The target was a cupin domain-containing protein from Pseudomonadota, possibly a single domain of a longer chain. The binding site lay mostly across its β-strands, with a few loop residues at the edges.

Target sequence: MIIFDEAASVELAPWPELAELSFVRVLDGSPVHKGVHLFGDFNSPLQAGVWECSEGKFKYTYPGNEICVIVEGMVDIIDMSGHVTALKAGSVFFTIKGESVVWDIKKKIRKIFMVS

The starting design was a 70-residue helical minibinder: SEDEAELRRLRREARRLLRRNSRTREGRQAARVYREMKRAVPDPGELKQMLAVFIALLKIAIAIARRRRR

Its second helix lay along target residues V92, F93 and F94, while its third covered F4, I67, V69, I112 and M114 and reached A89 and G90. All structures and binding effects described here were computed, not measured. Each candidate put one mutation into the best binder so far, called the template, and was compared with it.

The first candidate, M37→K, was predicted to make a far poorer interface than the template. The methionine had rested against the target's F94, and with lysine there the complex could not be modelled reliably. A charge beside that aromatic ring was probably hard to accommodate, although no new contacts were available to confirm it.

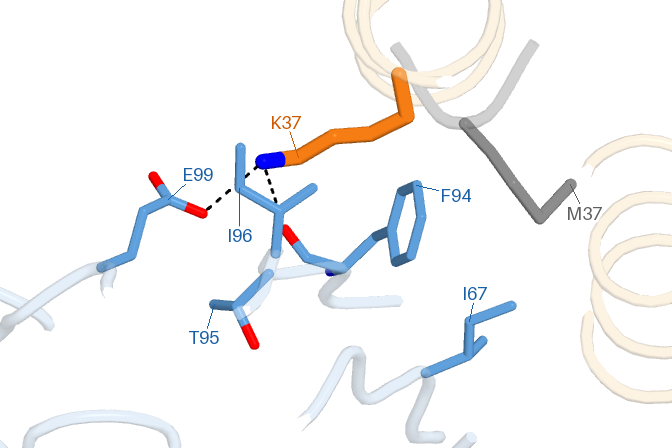
M37→K near target I67, F94 and I96, with the old side chain in gray, the new one in orange and target residues in blue. Each close-up shows one of several predicted models, with close polar atoms joined by dashes; the discussion ignores those that don't recur across predictions.

Carrying R39→P, the modelled complex appeared about as stable as the template. Neither residue made a consistent contact with the target, though the binder's Q29 switched hydrogen-bond partners. Proline usually disrupts helices, so I would not assume this tolerance extends to other positions. The template kept R39.

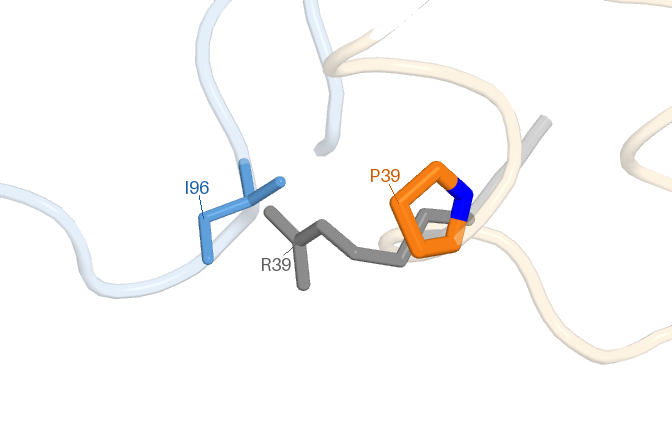
R39→P shown with target I96.

M50→F registered as a predicted affinity gain. Methionine had touched target I67, F94 and M114, and phenylalanine kept all three while adding N65, E66 and S116. The broad ring seemingly filled this part of the site more completely. The binder's E46 lost its hydrogen bond to target S116, but the candidate still became the new template.

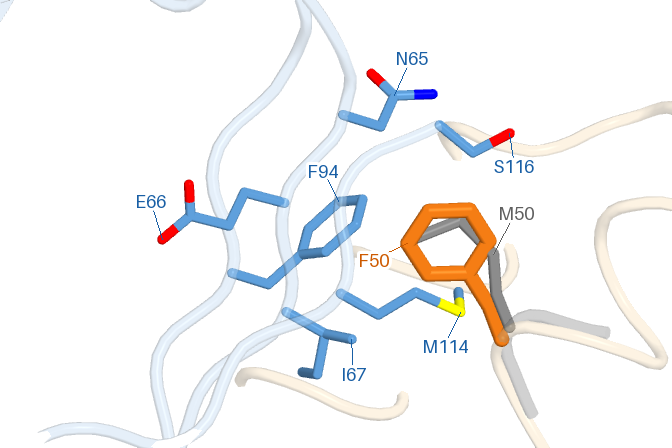
M50→F among target N65, E66, I67, F94, M114 and S116.

Introducing E26→A impaired predicted binding, so the glutamate stayed. It had only grazed target K88 and G90, and alanine just brushed G90. Elsewhere, the binder's A56 and L57 slipped off target F4, and its V33 off F94. Losing a negative charge near K88 may have mattered, but such faint local contacts did not settle the cause.

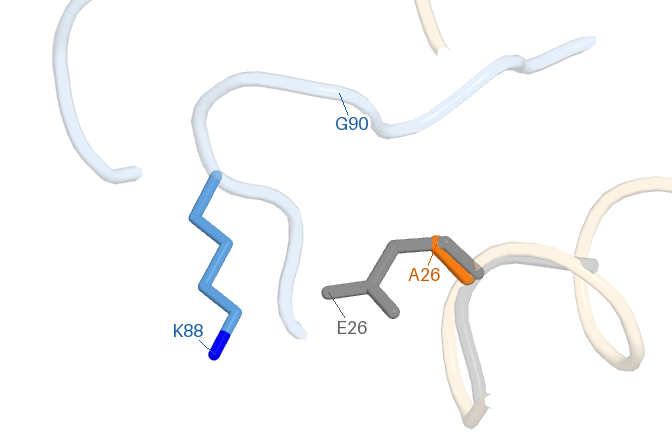
E26→A beside target K88 and G90.

For I64→Y, the computed outcome against the template was a large loss. Isoleucine had nestled against target V71, A89 and G90, whereas tyrosine met only the first two. The likeliest reading was that a long, rigid ring was too bulky for this spot on the third helix.

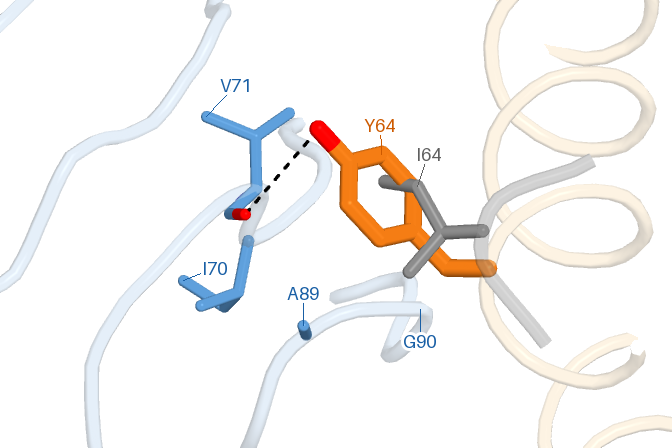
I64→Y with target V71, A89 and G90.

With L57→I, expected affinity fell. Leucine had sat in the middle of a hydrophobic patch formed by target F4, I67, C68, V69 and I112. Isoleucine picked up V92 but let go of F4 and I112, and the binder's A56 also lost F4. The two side chains weigh the same, so shape was the probable cause: isoleucine branches next to the backbone and may not have reached across the patch. The template kept its leucine.

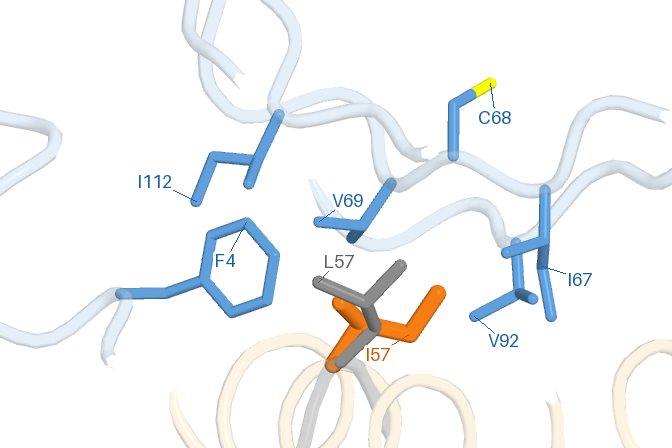
L57→I with target F4, I67, C68, V69, V92 and I112.

E36→R gave an interface predicted to be better than the template's. The glutamate had made only glancing contact with target F94. Arginine hydrogen-bonded to the F94 backbone, leaned on I96 and formed a salt bridge with E99. The mutation plausibly helped by covering I96, by removing an acid from the neighborhood of E99, or both. It was carried forward alongside F50.

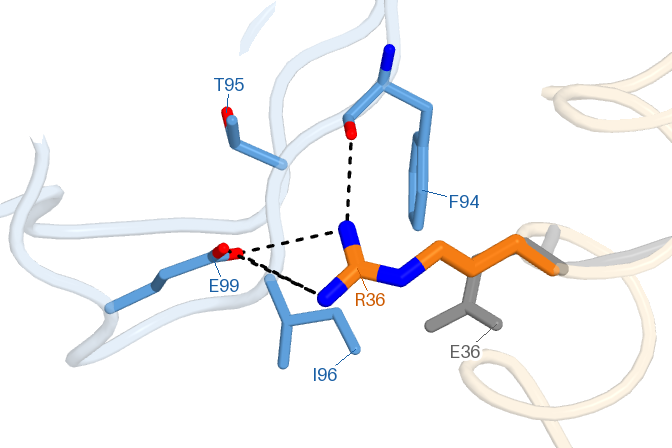
E36→R near target F94, I96 and E99.

With V33→A, the complex appeared more stable in the prediction, and this candidate became the template. Alanine touched target V92 and F93, just as valine had. Further along the helix, the binder's R25 gained contact with target K88 and hydrogen bonds to S91 and the A89 backbone, while Q29 lost its bond to the V92 backbone. The smaller side chain, which also suits helices better, may have let the second helix settle more comfortably on the strand.

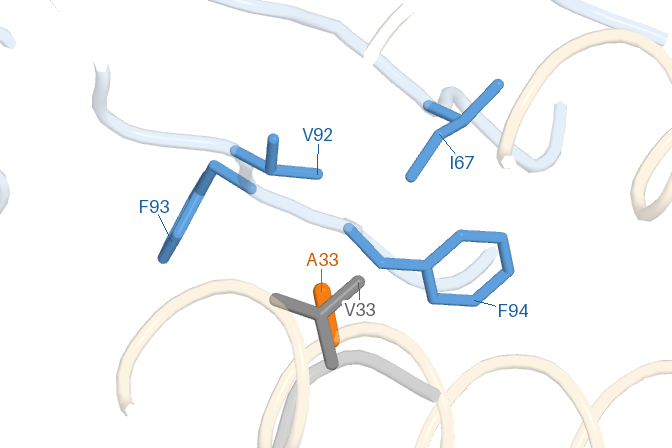
V33→A facing target V92, F93 and F94.

F50→Y came out as roughly neutral for predicted affinity. Tyrosine kept the ring against target N65, I67, F94 and M114, and added hydrogen bonds to S116 and to the backbones of N65 and S116. However, its E66 contact went, and the binder's V53 and F54 lost target F4 and I67, respectively. The polar gains perhaps only offset the lost packing and the cost of taking a hydroxyl out of water. F50 stayed.

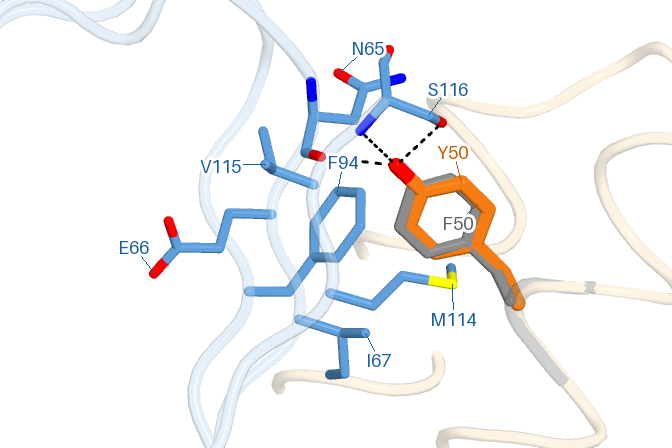
F50→Y with target N65, I67, F94, M114 and S116.

Putting Q29→A into the binder had little effect on modelled binding. Glutamine had hydrogen-bonded to target S91 and the A86 backbone, while alanine merely skimmed V92. The binder's R25 also lost its bonds to A89 and S91. These edge hydrogen bonds apparently contributed little, which made them a doubtful explanation for the earlier gain at position 33. The template retained Q29.

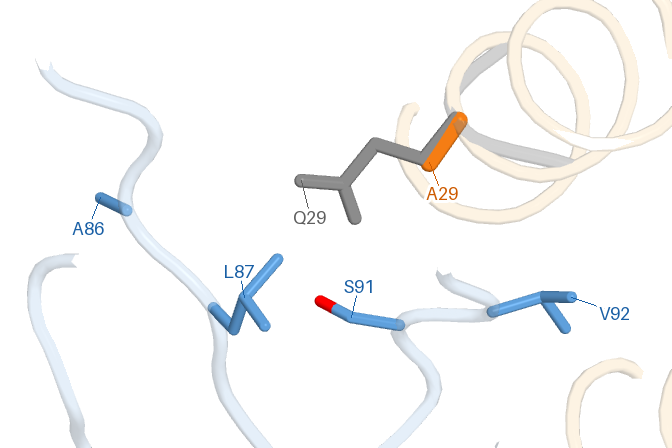
Q29→A near target A86, S91 and V92.

The predicted result for L58→V was a wash, and the template was unchanged. Both side chains sat at the fringe of target V92, so shortening this one presumably gave up very little.

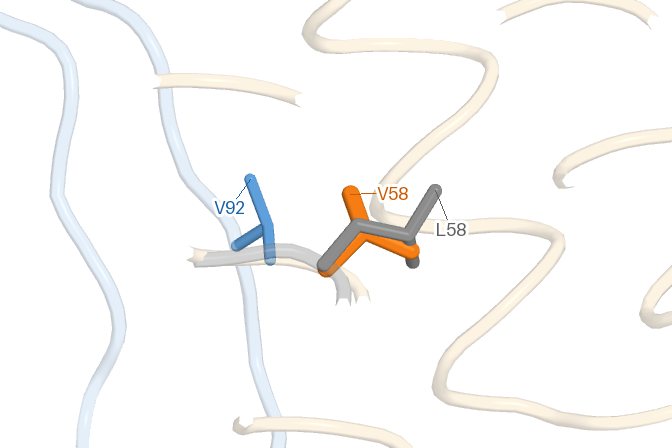
L58→V beside target V92.

For I64→V, computed affinity stayed about level, and isoleucine was retained. Valine kept target A89 but lost V71 and G90, while the binder's R68 came into contact with A89. Since valine could give up G90 without a clear penalty, tyrosine's trouble here looked more like excess bulk than a missing contact.

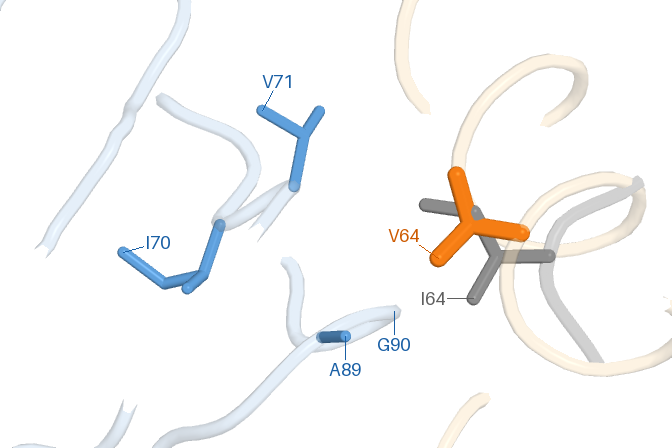
I64→V with target V71, A89 and G90.

The interface with L57→M was predicted to be about equal to the template's, so L57 remained. Methionine held on to target I67, C68, V69 and I112, and traded F4 for F113. Both replacements at this position had lost F4, but only isoleucine had lost I112. That suggested the position needed enough reach to span the patch, which a flexible, unbranched chain could supply.

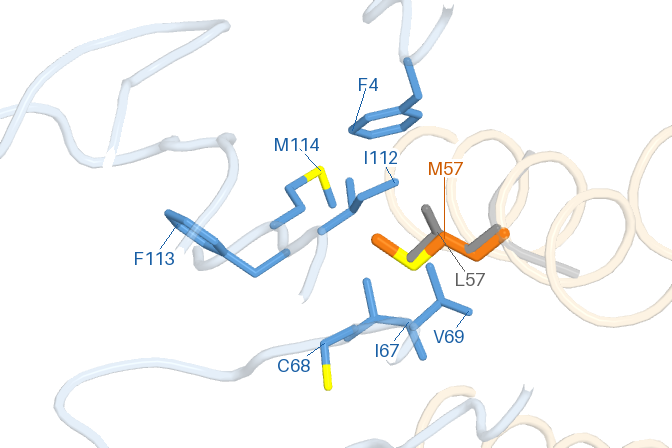
L57→M among target F4, I67, V69, I112 and F113.

Carrying A52→V, the complex looked about as stable as the template in the model. Alanine had only just reached the target's M1, and valine had no lasting partner. The position seemed too peripheral for extra hydrophobic bulk to help, and the mutation was not kept.

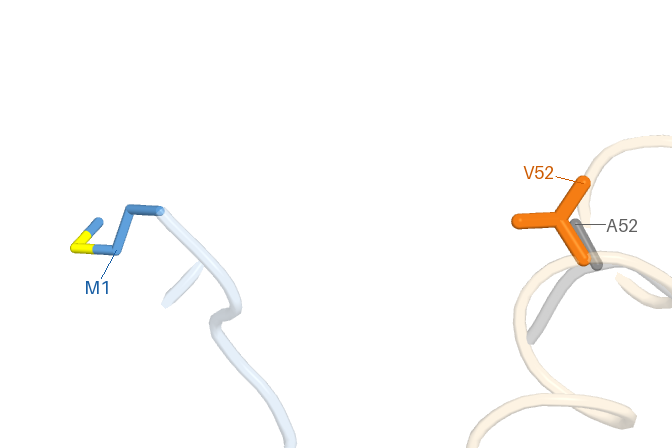
A52→V near target M1.

A30→F signalled a large predicted loss of affinity. Alanine had sat directly against target V92, and with phenylalanine no dependable bound arrangement emerged. Most likely the helix ran too close to the strand to admit a ring, consistent with the preference for alanine one turn away at position 33.

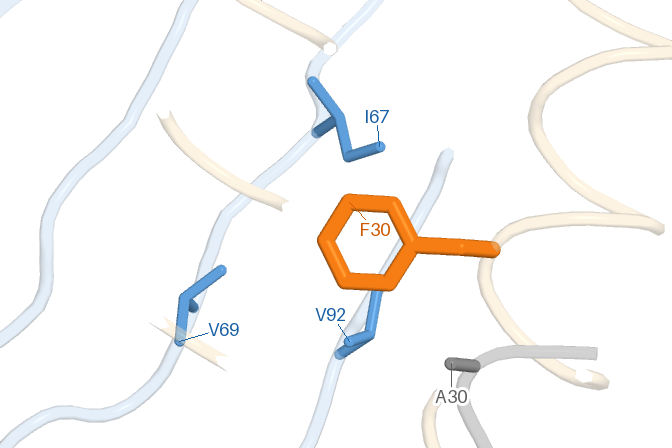
A30→F with target I67, V69 and V92.

When introduced, E46→T left predicted binding essentially unchanged and was not adopted. By this stage the binder's glutamate was only skirting target N65 and S116, and threonine faintly touched S116 alone. With the original hydrogen bonds already gone, there was apparently little left to lose.

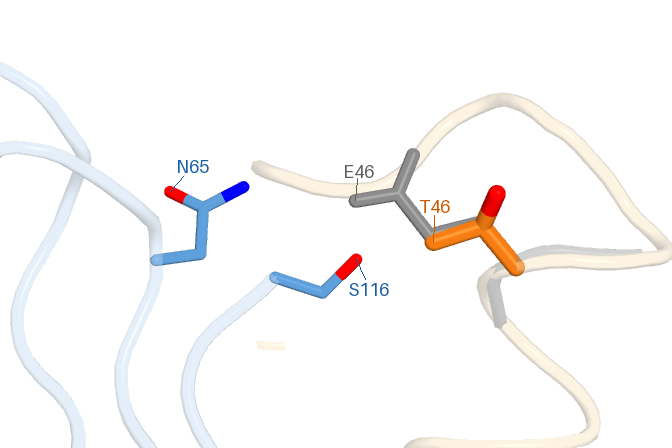
E46→T beside target N65 and S116.

For F50→V, the modelled outcome was a heavy loss relative to the template. Phenylalanine had spanned target N65, E66, I67, F94, M114 and S116, but valine reached only M114. The binder's R25 also came away from target K88, A89 and S91. Valine probably left the space underfilled, which fitted the whole series at this position: either aromatic ring ranked above methionine, and the short side chain fared poorly.

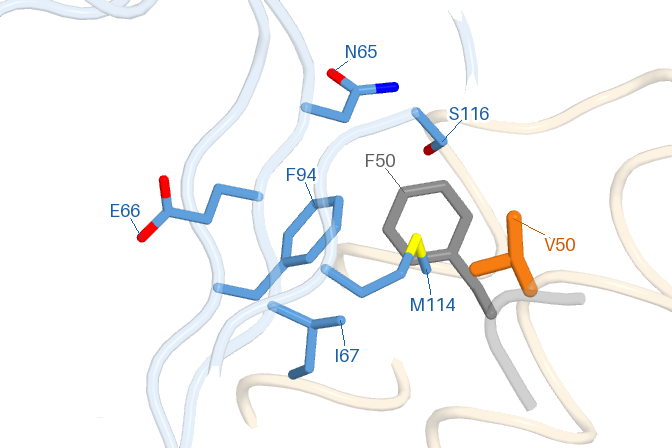
F50→V with target N65, E66, I67, F94, M114 and S116.

With R36→I, expected affinity held roughly steady, and arginine stayed. Isoleucine gave up the salt bridge to target E99 and the hydrogen bond to the F94 backbone, making nonpolar contact with F94 and I96 instead. The salt bridge therefore seemed replaceable. Unlike the original glutamate, both arginine and isoleucine reached I96 and carried no negative charge, and either feature could have mattered.

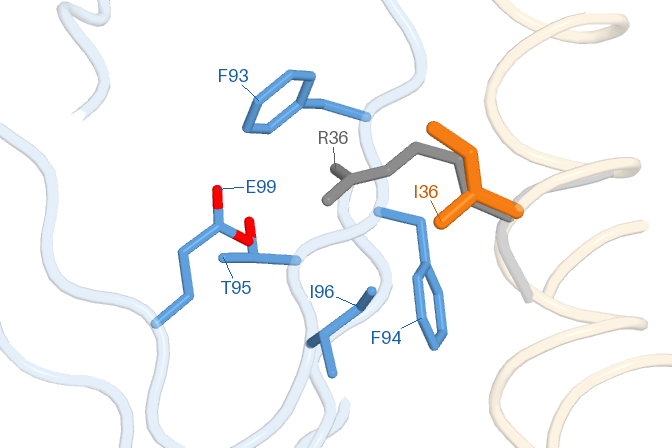
R36→I near target F94, I96 and E99.

The best design overall combined M50→F, E36→R and V33→A. It was predicted to bind far better than the starting design, with a confidently modelled interface.

Final sequence: SEDEAELRRLRREARRLLRRNSRTREGRQAARAYRRMKRAVPDPGELKQFLAVFIALLKIAIAIARRRRR

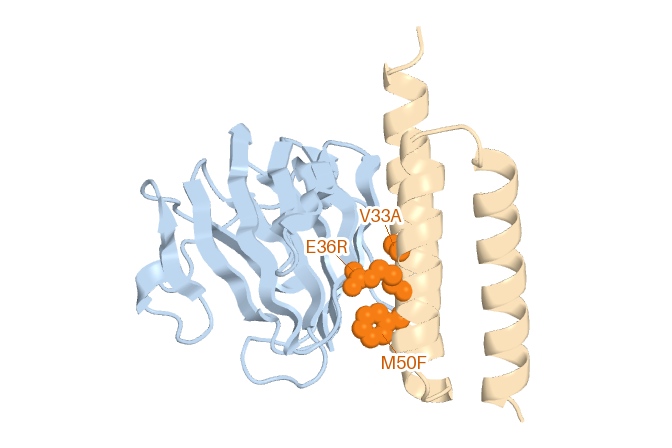
The whole final complex, with the target in pale blue, the binder in pale orange and the side chains that differ from the start as orange spheres.

Taken together, the predictions favored a binder that covered the target's hydrophobic strand surface with side chains of well-matched size. On the third helix, that meant phenylalanine or tyrosine at position 50, against target I67, F94 and M114, and leucine or methionine at 57, reaching from I67 and V69 to I112. Position 64 suited a modest aliphatic residue, isoleucine or valine, beside target A89.

On the second helix, the predictions favored alanine at 30 and 33, where the binder passed over target V92, and methionine over lysine at 37, against F94. Position 36 did best with arginine or isoleucine reaching target I96. Glutamate was preferred to alanine at 26, for reasons that remained unclear. Binder positions 29, 39, 46, 52 and 58 each tolerated the one replacement tried, and extra hydrogen bonds did not reliably improve predicted binding.

The choices to avoid, going by these models, were large rings at binder positions 30 and 64, a short side chain at 50, branching next to the backbone at 57, lysine at 37, and glutamate at 36 near the target's E99.